The surface that this binder covered was mostly β-strand, with a few loops at its edges, on a DUF1934 domain-containing protein from Ligilactobacillus. It offered isoleucine, tyrosine and threonine side chains to pack against, interspersed with positively charged arginine and lysine.

Target sequence: MTSQNEIPVKIHVETVHRQDGQKEEYAEDFDGRLIEIGETVYLRYEEELPENEHATVTFKIAGDEEVQLTRKLEHQKLHLTFKPGKRIPSRYQTPYGNIPVATFAGRMETVLEDDPRAGKLEIDYRLYNGDSLLGDYKIRLQFTA

The starting design was a helical minibinder of 94 residues: NRIDRAVAELKALAKKYLDKDQVEHLGDIMRRILENQGDPKAKAAAEKDFAIALKWIIDFWTDENAVKLTKEIIAFAKKNGGTPEFIAMLRALQ

In silico complex, binder last:
Amino acid sequence: MTSQNEIPVKIHVETVHRQDGQKEEYAEDFDGRLIEIGETVYLRYEEELPENEHATVTFKIAGDEEVQLTRKLEHQKLHLTFKPGKRIPSRYQTPYGNIPVATFAGRMETVLEDDPRAGKLEIDYRLYNGDSLLGDYKIRLQFTA
Amino acid sequence: NRIDRAVAELKALAKKYLDKDQVEHLGDIMRRILENQGDPKAKAAAEKDFAIALKWIIDFWTDENAVKLTKEIIAFAKKNGGTPEFIAMLRALQ
Repeated sequence: MTSQNEIPVKIHVETVHRQDGQKEEYAEDFDGRLIEIGETVYLRYEEELPENEHATVTFKIAGDEEVQLTRKLEHQKLHLTFKPGKRIPSRYQTPYGNIPVATFAGRMETVLEDDPRAGKLEIDYRLYNGDSLLGDYKIRLQFTA
Repeated sequence: NRIDRAVAELKALAKKYLDKDQVEHLGDIMRRILENQGDPKAKAAAEKDFAIALKWIIDFWTDENAVKLTKEIIAFAKKNGGTPEFIAMLRALQ
């Protein structure tokens, strides 16, 4: 049984968002935390936002079969679930109501290493509201303990 | 025995909302809490471990399920001798 204590990790995240004819690219390094529960790896880090606000981002990586992502701010929470090649209901909670969304991950790759604990996550996905395509997204995450 | 029944009770309420690995993990920590009733330091450490694990998992629940399960866990902890500090940690997750 792996220790359930949190360990520190360095996390590098690159994302590409394509929505409403706009492309946005992000790249940032974070000091985060990792915990393992069974065979599932959880990563958490904080994003700094203007005016001393922050978002808490948590990834749940269940091998190469399922990844979940939450991004939580004081008044919003995005909760995405990804399974390779499948359309999965997900959720976007806002102060104005819950917006039902769905993901489709056309590509998802996970690599985990030991000694030291490290890993890589790559997800290419589309986000939908009903039949409407909201955008195309890429996540590239790397961590090292 | 009494500890086995209490751990089984926790697992039964948790599996309504959580996956197998999460249920087993929380159950293992709860067993450590219950087995260390006579060692305040070890018990407090296990209670902290439980709250940390739950904090990591709860982000993946709906708000409704988070409230429901957290209330059930708080009630269970009170019934089974959870410290005031433990109950406070659990309530802070809501």

All structures and outcomes here were computed rather than measured, so real binding may differ.

At the start, the binder's third helix laid Trp56 and Phe60 against the target's strands, with Lys55 and Asp59 alongside. Its second helix added Asp21, Gln22 and His25, and the preceding loop supplied Asp19. Each step made one or more substitutions in the template, meaning the best design so far, and was judged against it.

The binder with F60W was predicted to underperform the template. Phe60 had rested among the target's Tyr42, Thr58, Lys60, Gln68, Thr70 and His79, whereas the tryptophan variant could not be placed reliably. The larger double ring may have been a poor fit for this site.

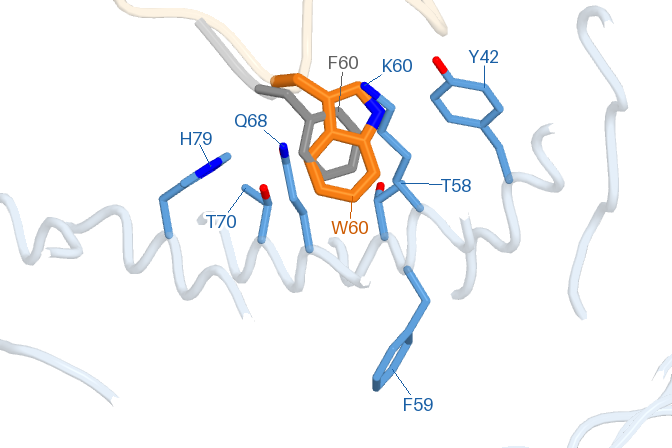
F60W, with the old side chain in gray, the new one in orange and target residues, including Tyr42, Lys60 and His79, in blue. Throughout, dashed lines are the polar contacts of just the one model drawn; the text goes by what most predictions agree on, which may be fewer bonds.

Computationally, the binder carrying H25E bound far less favorably than the template. His25 had leaned on the target's Ile37, and with glutamate no dependable binding arrangement emerged. A charged group is costly to strip of water, which may have made it a poor neighbor for isoleucine.

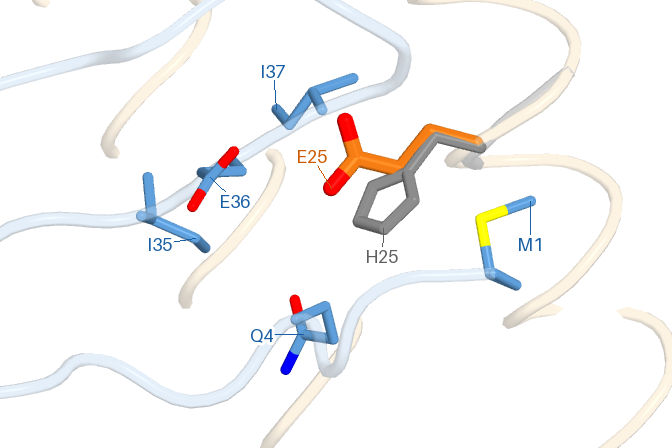
H25E, with the variant laid onto the template's pose, near target Ile35, Glu36 and Ile37.

Incorporating D19N was expected to reduce affinity sharply. The binder's loop residue Asp19 had formed a salt bridge with the target's Lys60, and the variant's position on the target was uncertain. Asparagine has nearly the shape of aspartate but no charge, suggesting that the charge mattered in this template.

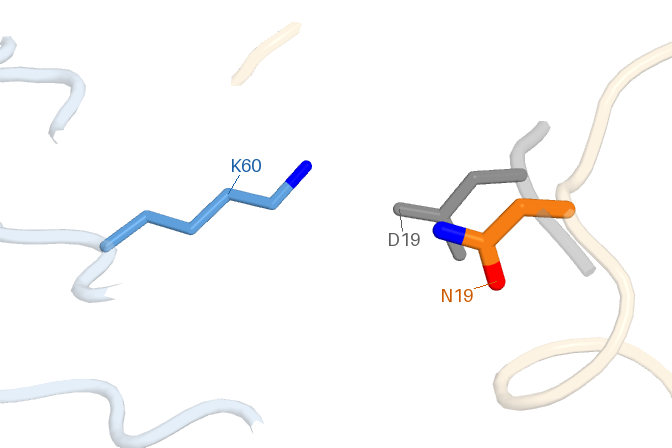
D19N beside target Lys60.

The I29R+D49E+D59Q substitutions greatly reduced predicted affinity for the target. In the binder, Ile29 had lacked a steady partner, Asp49 had touched target Gln4, and Asp59 had made a salt bridge to Arg44 and hydrogen bonds with Thr58 and Lys77. The variant had no convincing docked position. Losing the salt bridge was a plausible cause, but this step could not separate the substitutions.

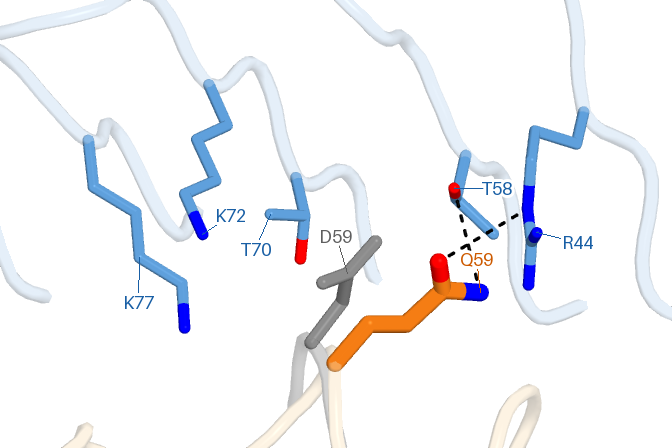
D59Q among target Arg44, Thr58, Lys72 and Lys77.

Introducing W56Y was predicted to raise binding to the target. Trp56 had spread over a broad patch that included target Glu6, Arg33, Ile35, Tyr42 and Arg44. Tyrosine covered less, but still packed against Glu6, Ile35, Tyr42 and Arg44, and it hydrogen-bonded to Glu6.

Nearby, binder Asp59 gained a salt bridge to target Lys72, Phe60 reached target Phe59 and Lys55 pressed against Arg44, while Asp49 stopped packing against Gln4. The smaller ring may have let the helix settle better. W56Y was carried into the template.

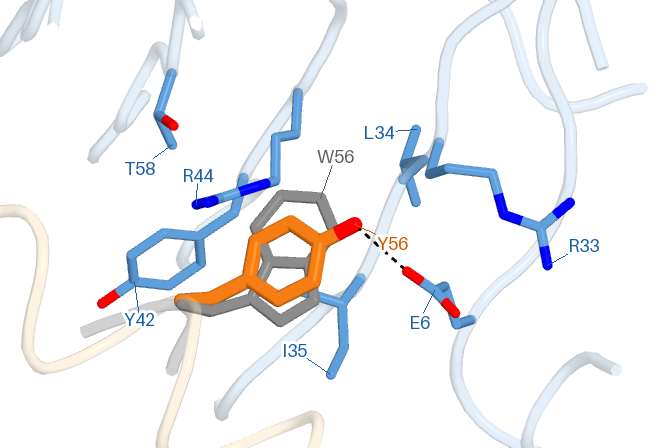
W56Y against target Glu6, Ile35, Tyr42 and Arg44.

Modelled binding strength for the F60T variant was lower than for the template. Threonine exchanged the ring's extensive packing for a backbone hydrogen bond with target His79, and binder Asp59 lost its hydrogen bond to Thr58. Together with the tryptophan result, this suggested a site sized for phenylalanine.

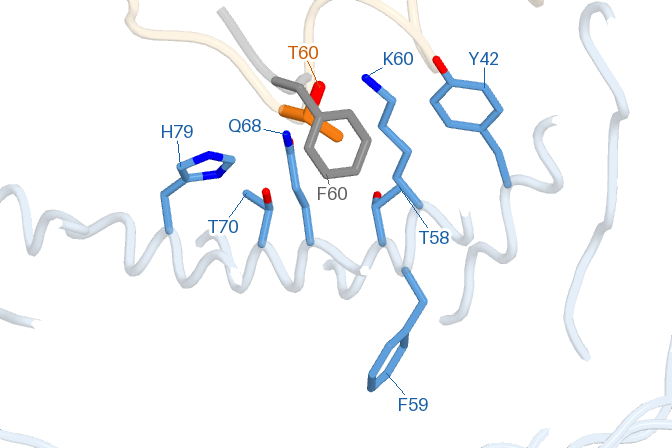
F60T among target Tyr42, Thr58, Thr70 and His79.

The binder with I52L roughly matched the template in predicted binding. Ile52, on the third helix, had touched target Ser3 and Glu6, and leucine kept only Glu6. The salt bridge from binder Asp19 to Lys60, missing in the current template, reappeared. Either aliphatic side chain seemed adequate, and isoleucine stayed.

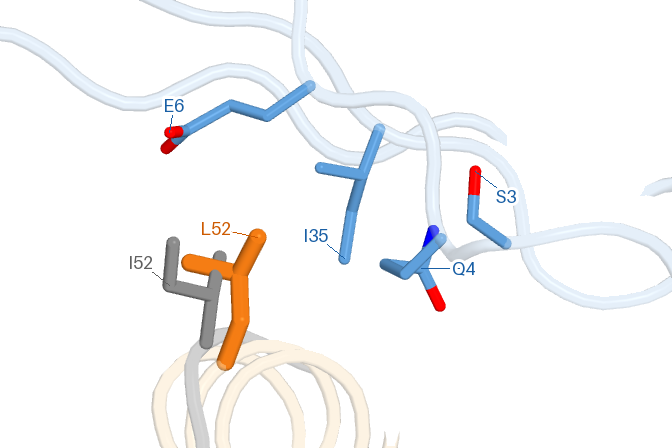
I52L near target Ser3, Glu6 and Ile35.

Computationally, the binder carrying I29T+K48V+Y56F bound much less favorably than the template. Binder Ile29 had made no lasting target contact, Lys48 had packed against target Met1 and hydrogen-bonded to its backbone, and Tyr56 had hydrogen-bonded to Glu6. The variant's placement was too uncertain to show new contacts, and no single substitution could be blamed. Threonine and valine both tend to suit helices poorly, so the binder's own fold may also have suffered.

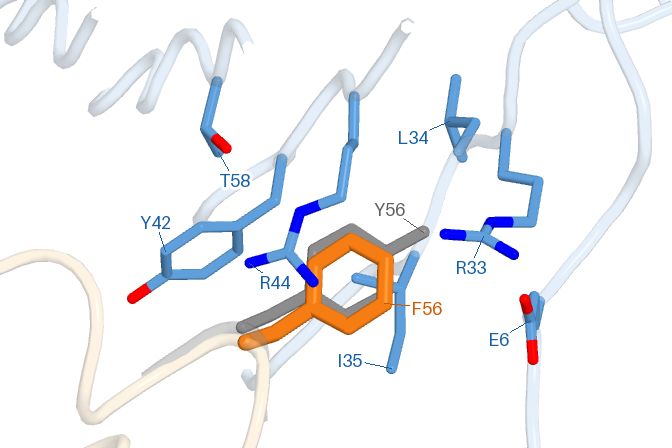
Y56F beside target Glu6, Ile35, Tyr42 and Arg44.

Incorporating Y56A was expected to reduce affinity. Alanine reached only target Tyr42, giving up the contacts with Glu6, Ile35 and Arg44. Binder Ile52 picked up a contact with Ile35, but that apparently could not replace the broad face of an aromatic ring.

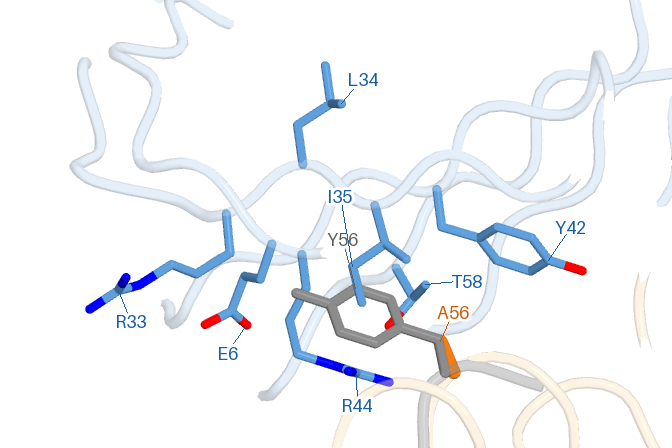
Y56A facing target Glu6, Ile35, Tyr42 and Arg44.

The D59Q substitution, made alone, severely reduced predicted affinity for the target. In this template Asp59 had bridged to target Arg44 and Lys72 while hydrogen-bonding with Thr58 and Lys77. With glutamine, the binder found no well-defined position. A longer, neutral side chain probably could not serve this cluster of positive charges, which may also have contributed to the earlier result for I29R+D49E+D59Q.

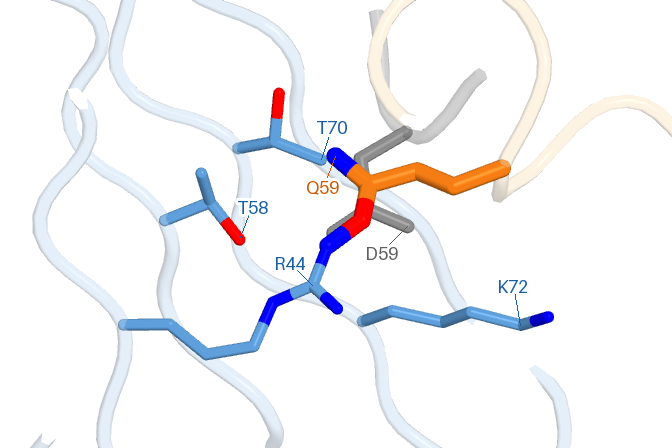
D59Q with target Arg44, Thr58, Thr70 and Lys72.

Introducing K55S was predicted to raise binding to the target substantially. The binder's Lys55 had held its positive charge close to that of target Arg44. Serine instead hydrogen-bonded with the arginine, and neighboring Tyr56 extended its packing to target Thr58. The likely explanation was that a repulsion had given way to a compatible polar contact. K55S joined the template.

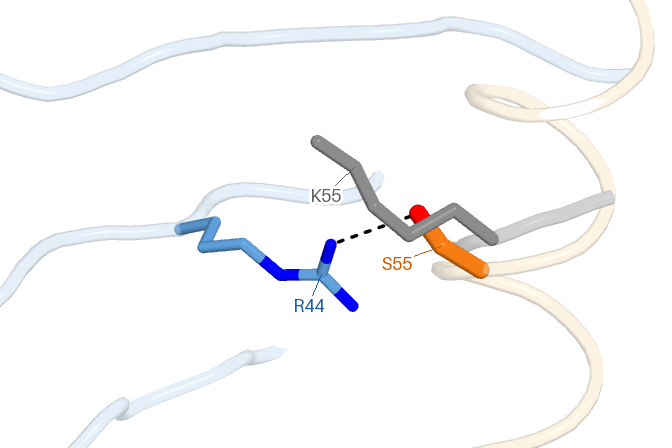
K55S beside target Arg44.

Modelled binding strength for the D21E+R32E+W61L variant was higher than for the template. Binder Glu21 kept the aspartate's contact with target Gly38 and added hydrogen bonds to Thr40 and the backbone of Glu39. Binder position 32 only grazed the target, at Ser3 before and Thr2 after, while position 61 brushed Lys77 and Arg91 in both designs.

The longer reach of Glu21 offered the most visible explanation, although no variant isolated it. All three substitutions were carried forward.

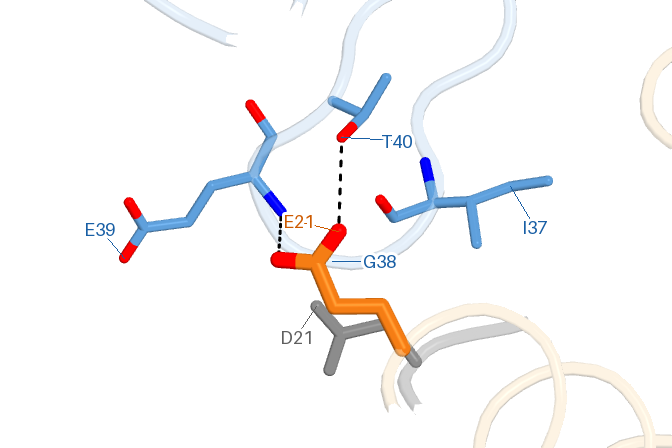
D21E next to target Gly38, Glu39 and Thr40.

The binder with S55D was predicted to perform about as well as the template. Aspartate replaced the serine's hydrogen bonds to target Arg44 with a salt bridge, and binder Asp59 gained contacts with Thr70 and a salt bridge to Lys77. Since these brought no clear benefit, the earlier gain at position 55 probably owed much to removing lysine. Serine was retained.

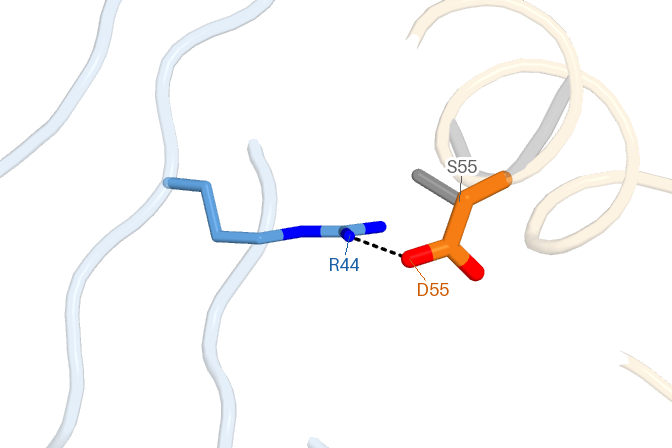
S55D beside target Arg44.

Computationally, the binder carrying Y56F alone bound comparably to the template. Phenylalanine lost touch with target Glu6 but still lay against Ile35, Tyr42, Arg44 and Thr58, and binder Phe60 gained contact with target Phe59. The ring therefore seemed to matter more than its hydroxyl. This also cast suspicion on I29T or K48V in the earlier combination, though the template had changed since then. Tyrosine stayed.

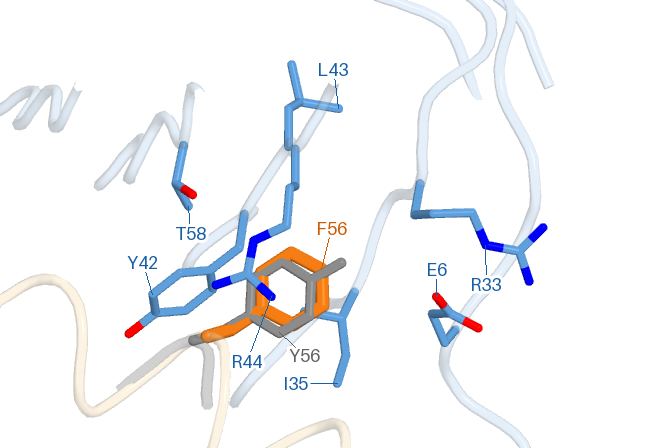
Y56F with target Glu6, Ile35, Tyr42, Arg44 and Thr58.

Incorporating D63L was not expected to alter affinity appreciably. Asp63, on the binder's fourth helix, had hydrogen-bonded to target Gln93, which leucine merely skimmed. That bond appeared to contribute little, and the template was unchanged.

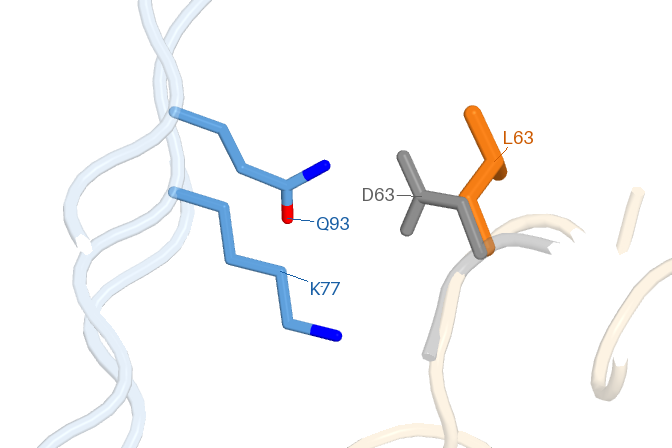
D63L near target Lys77 and Gln93.

The D49R substitution was essentially neutral with respect to predicted affinity. By now the binder's Asp49 made only glancing contact with target Gln4, and arginine touched Gln4 and Asn5 just as lightly. So loose an association with an uncharged stretch probably explained why reversing the charge was tolerated. Aspartate was kept.

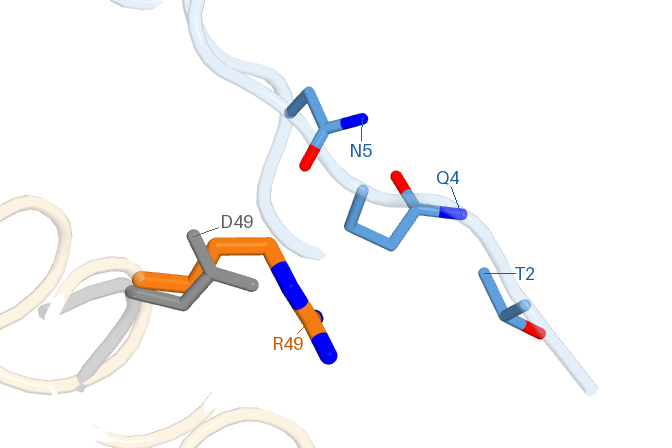
D49R near target Thr2, Gln4 and Asn5.

Introducing D63H was predicted to leave binding about where it was. Histidine, like leucine, gave up the hydrogen bond to target Gln93 and scarcely reached that residue. Binder position 63 thus seemed to accept quite different chemistries, and the substitution was not adopted.

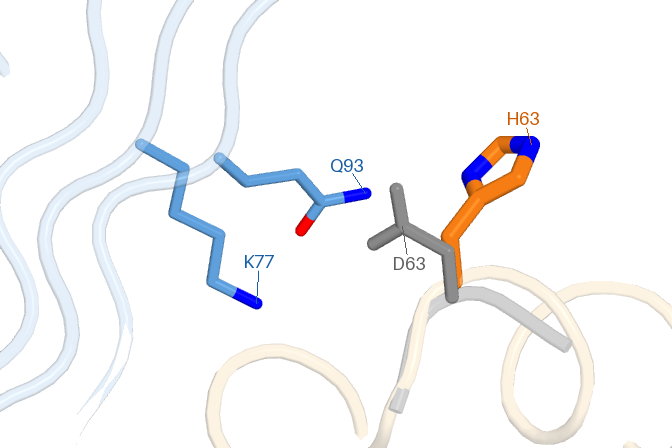
D63H near target Lys77 and Gln93.

Modelled binding strength for the D28V variant seemed level with the template. Neither aspartate nor valine at this position on the binder's second helix made a persistent contact with the target, consistent with the lack of effect. Aspartate remained.

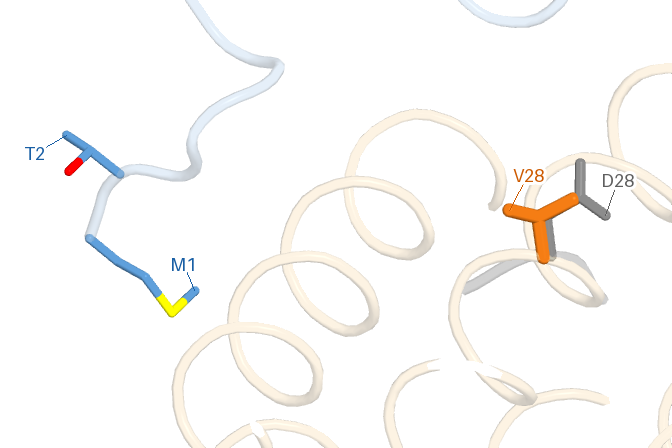
D28V with target Met1 and Thr2.

The best design overall carried D21E+R32E+K55S+W56Y+W61L. It had a confidently modelled interface and was predicted to bind far better than the start.

Its sequence was: NRIDRAVAELKALAKKYLDKEQVEHLGDIMREILENQGDPKAKAAAEKDFAIALSYIIDFLTDENAVKLTKEIIAFAKKNGGTPEFIAMLRALQ

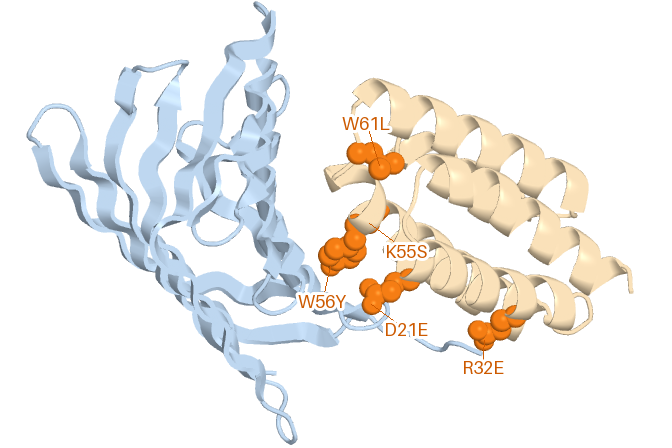
The whole final complex, with the target in pale blue, the binder in pale orange and the side chains that differ from the start as orange spheres.

Taken together, the predictions favored a binder whose third helix set aromatic rings and an acid against the target's strands. Binder position 56 did best with tyrosine or phenylalanine over target Ile35, Tyr42 and Arg44, and less well with tryptophan or alanine. Position 60 preferred phenylalanine to both a larger ring and a small polar residue. Position 59 called for aspartate facing target Arg44 and Lys72, and position 55 for serine or aspartate beside Arg44.

On the binder's second helix, the favored design kept Gln22 bonded to target Tyr42 and His25 against Ile37. It also reached Glu39 and Thr40 through Glu21, whose benefit was seen only in combination. Binder Asp19 was preferred to asparagine, although its salt bridge came and went. Positions 28, 49, 52 and 63 tolerated the single substitutions tried. What the predictions most disfavored was a positive charge beside target Arg44, a glutamate against target Ile37, and a neutral amide in place of binder Asp19 or Asp59.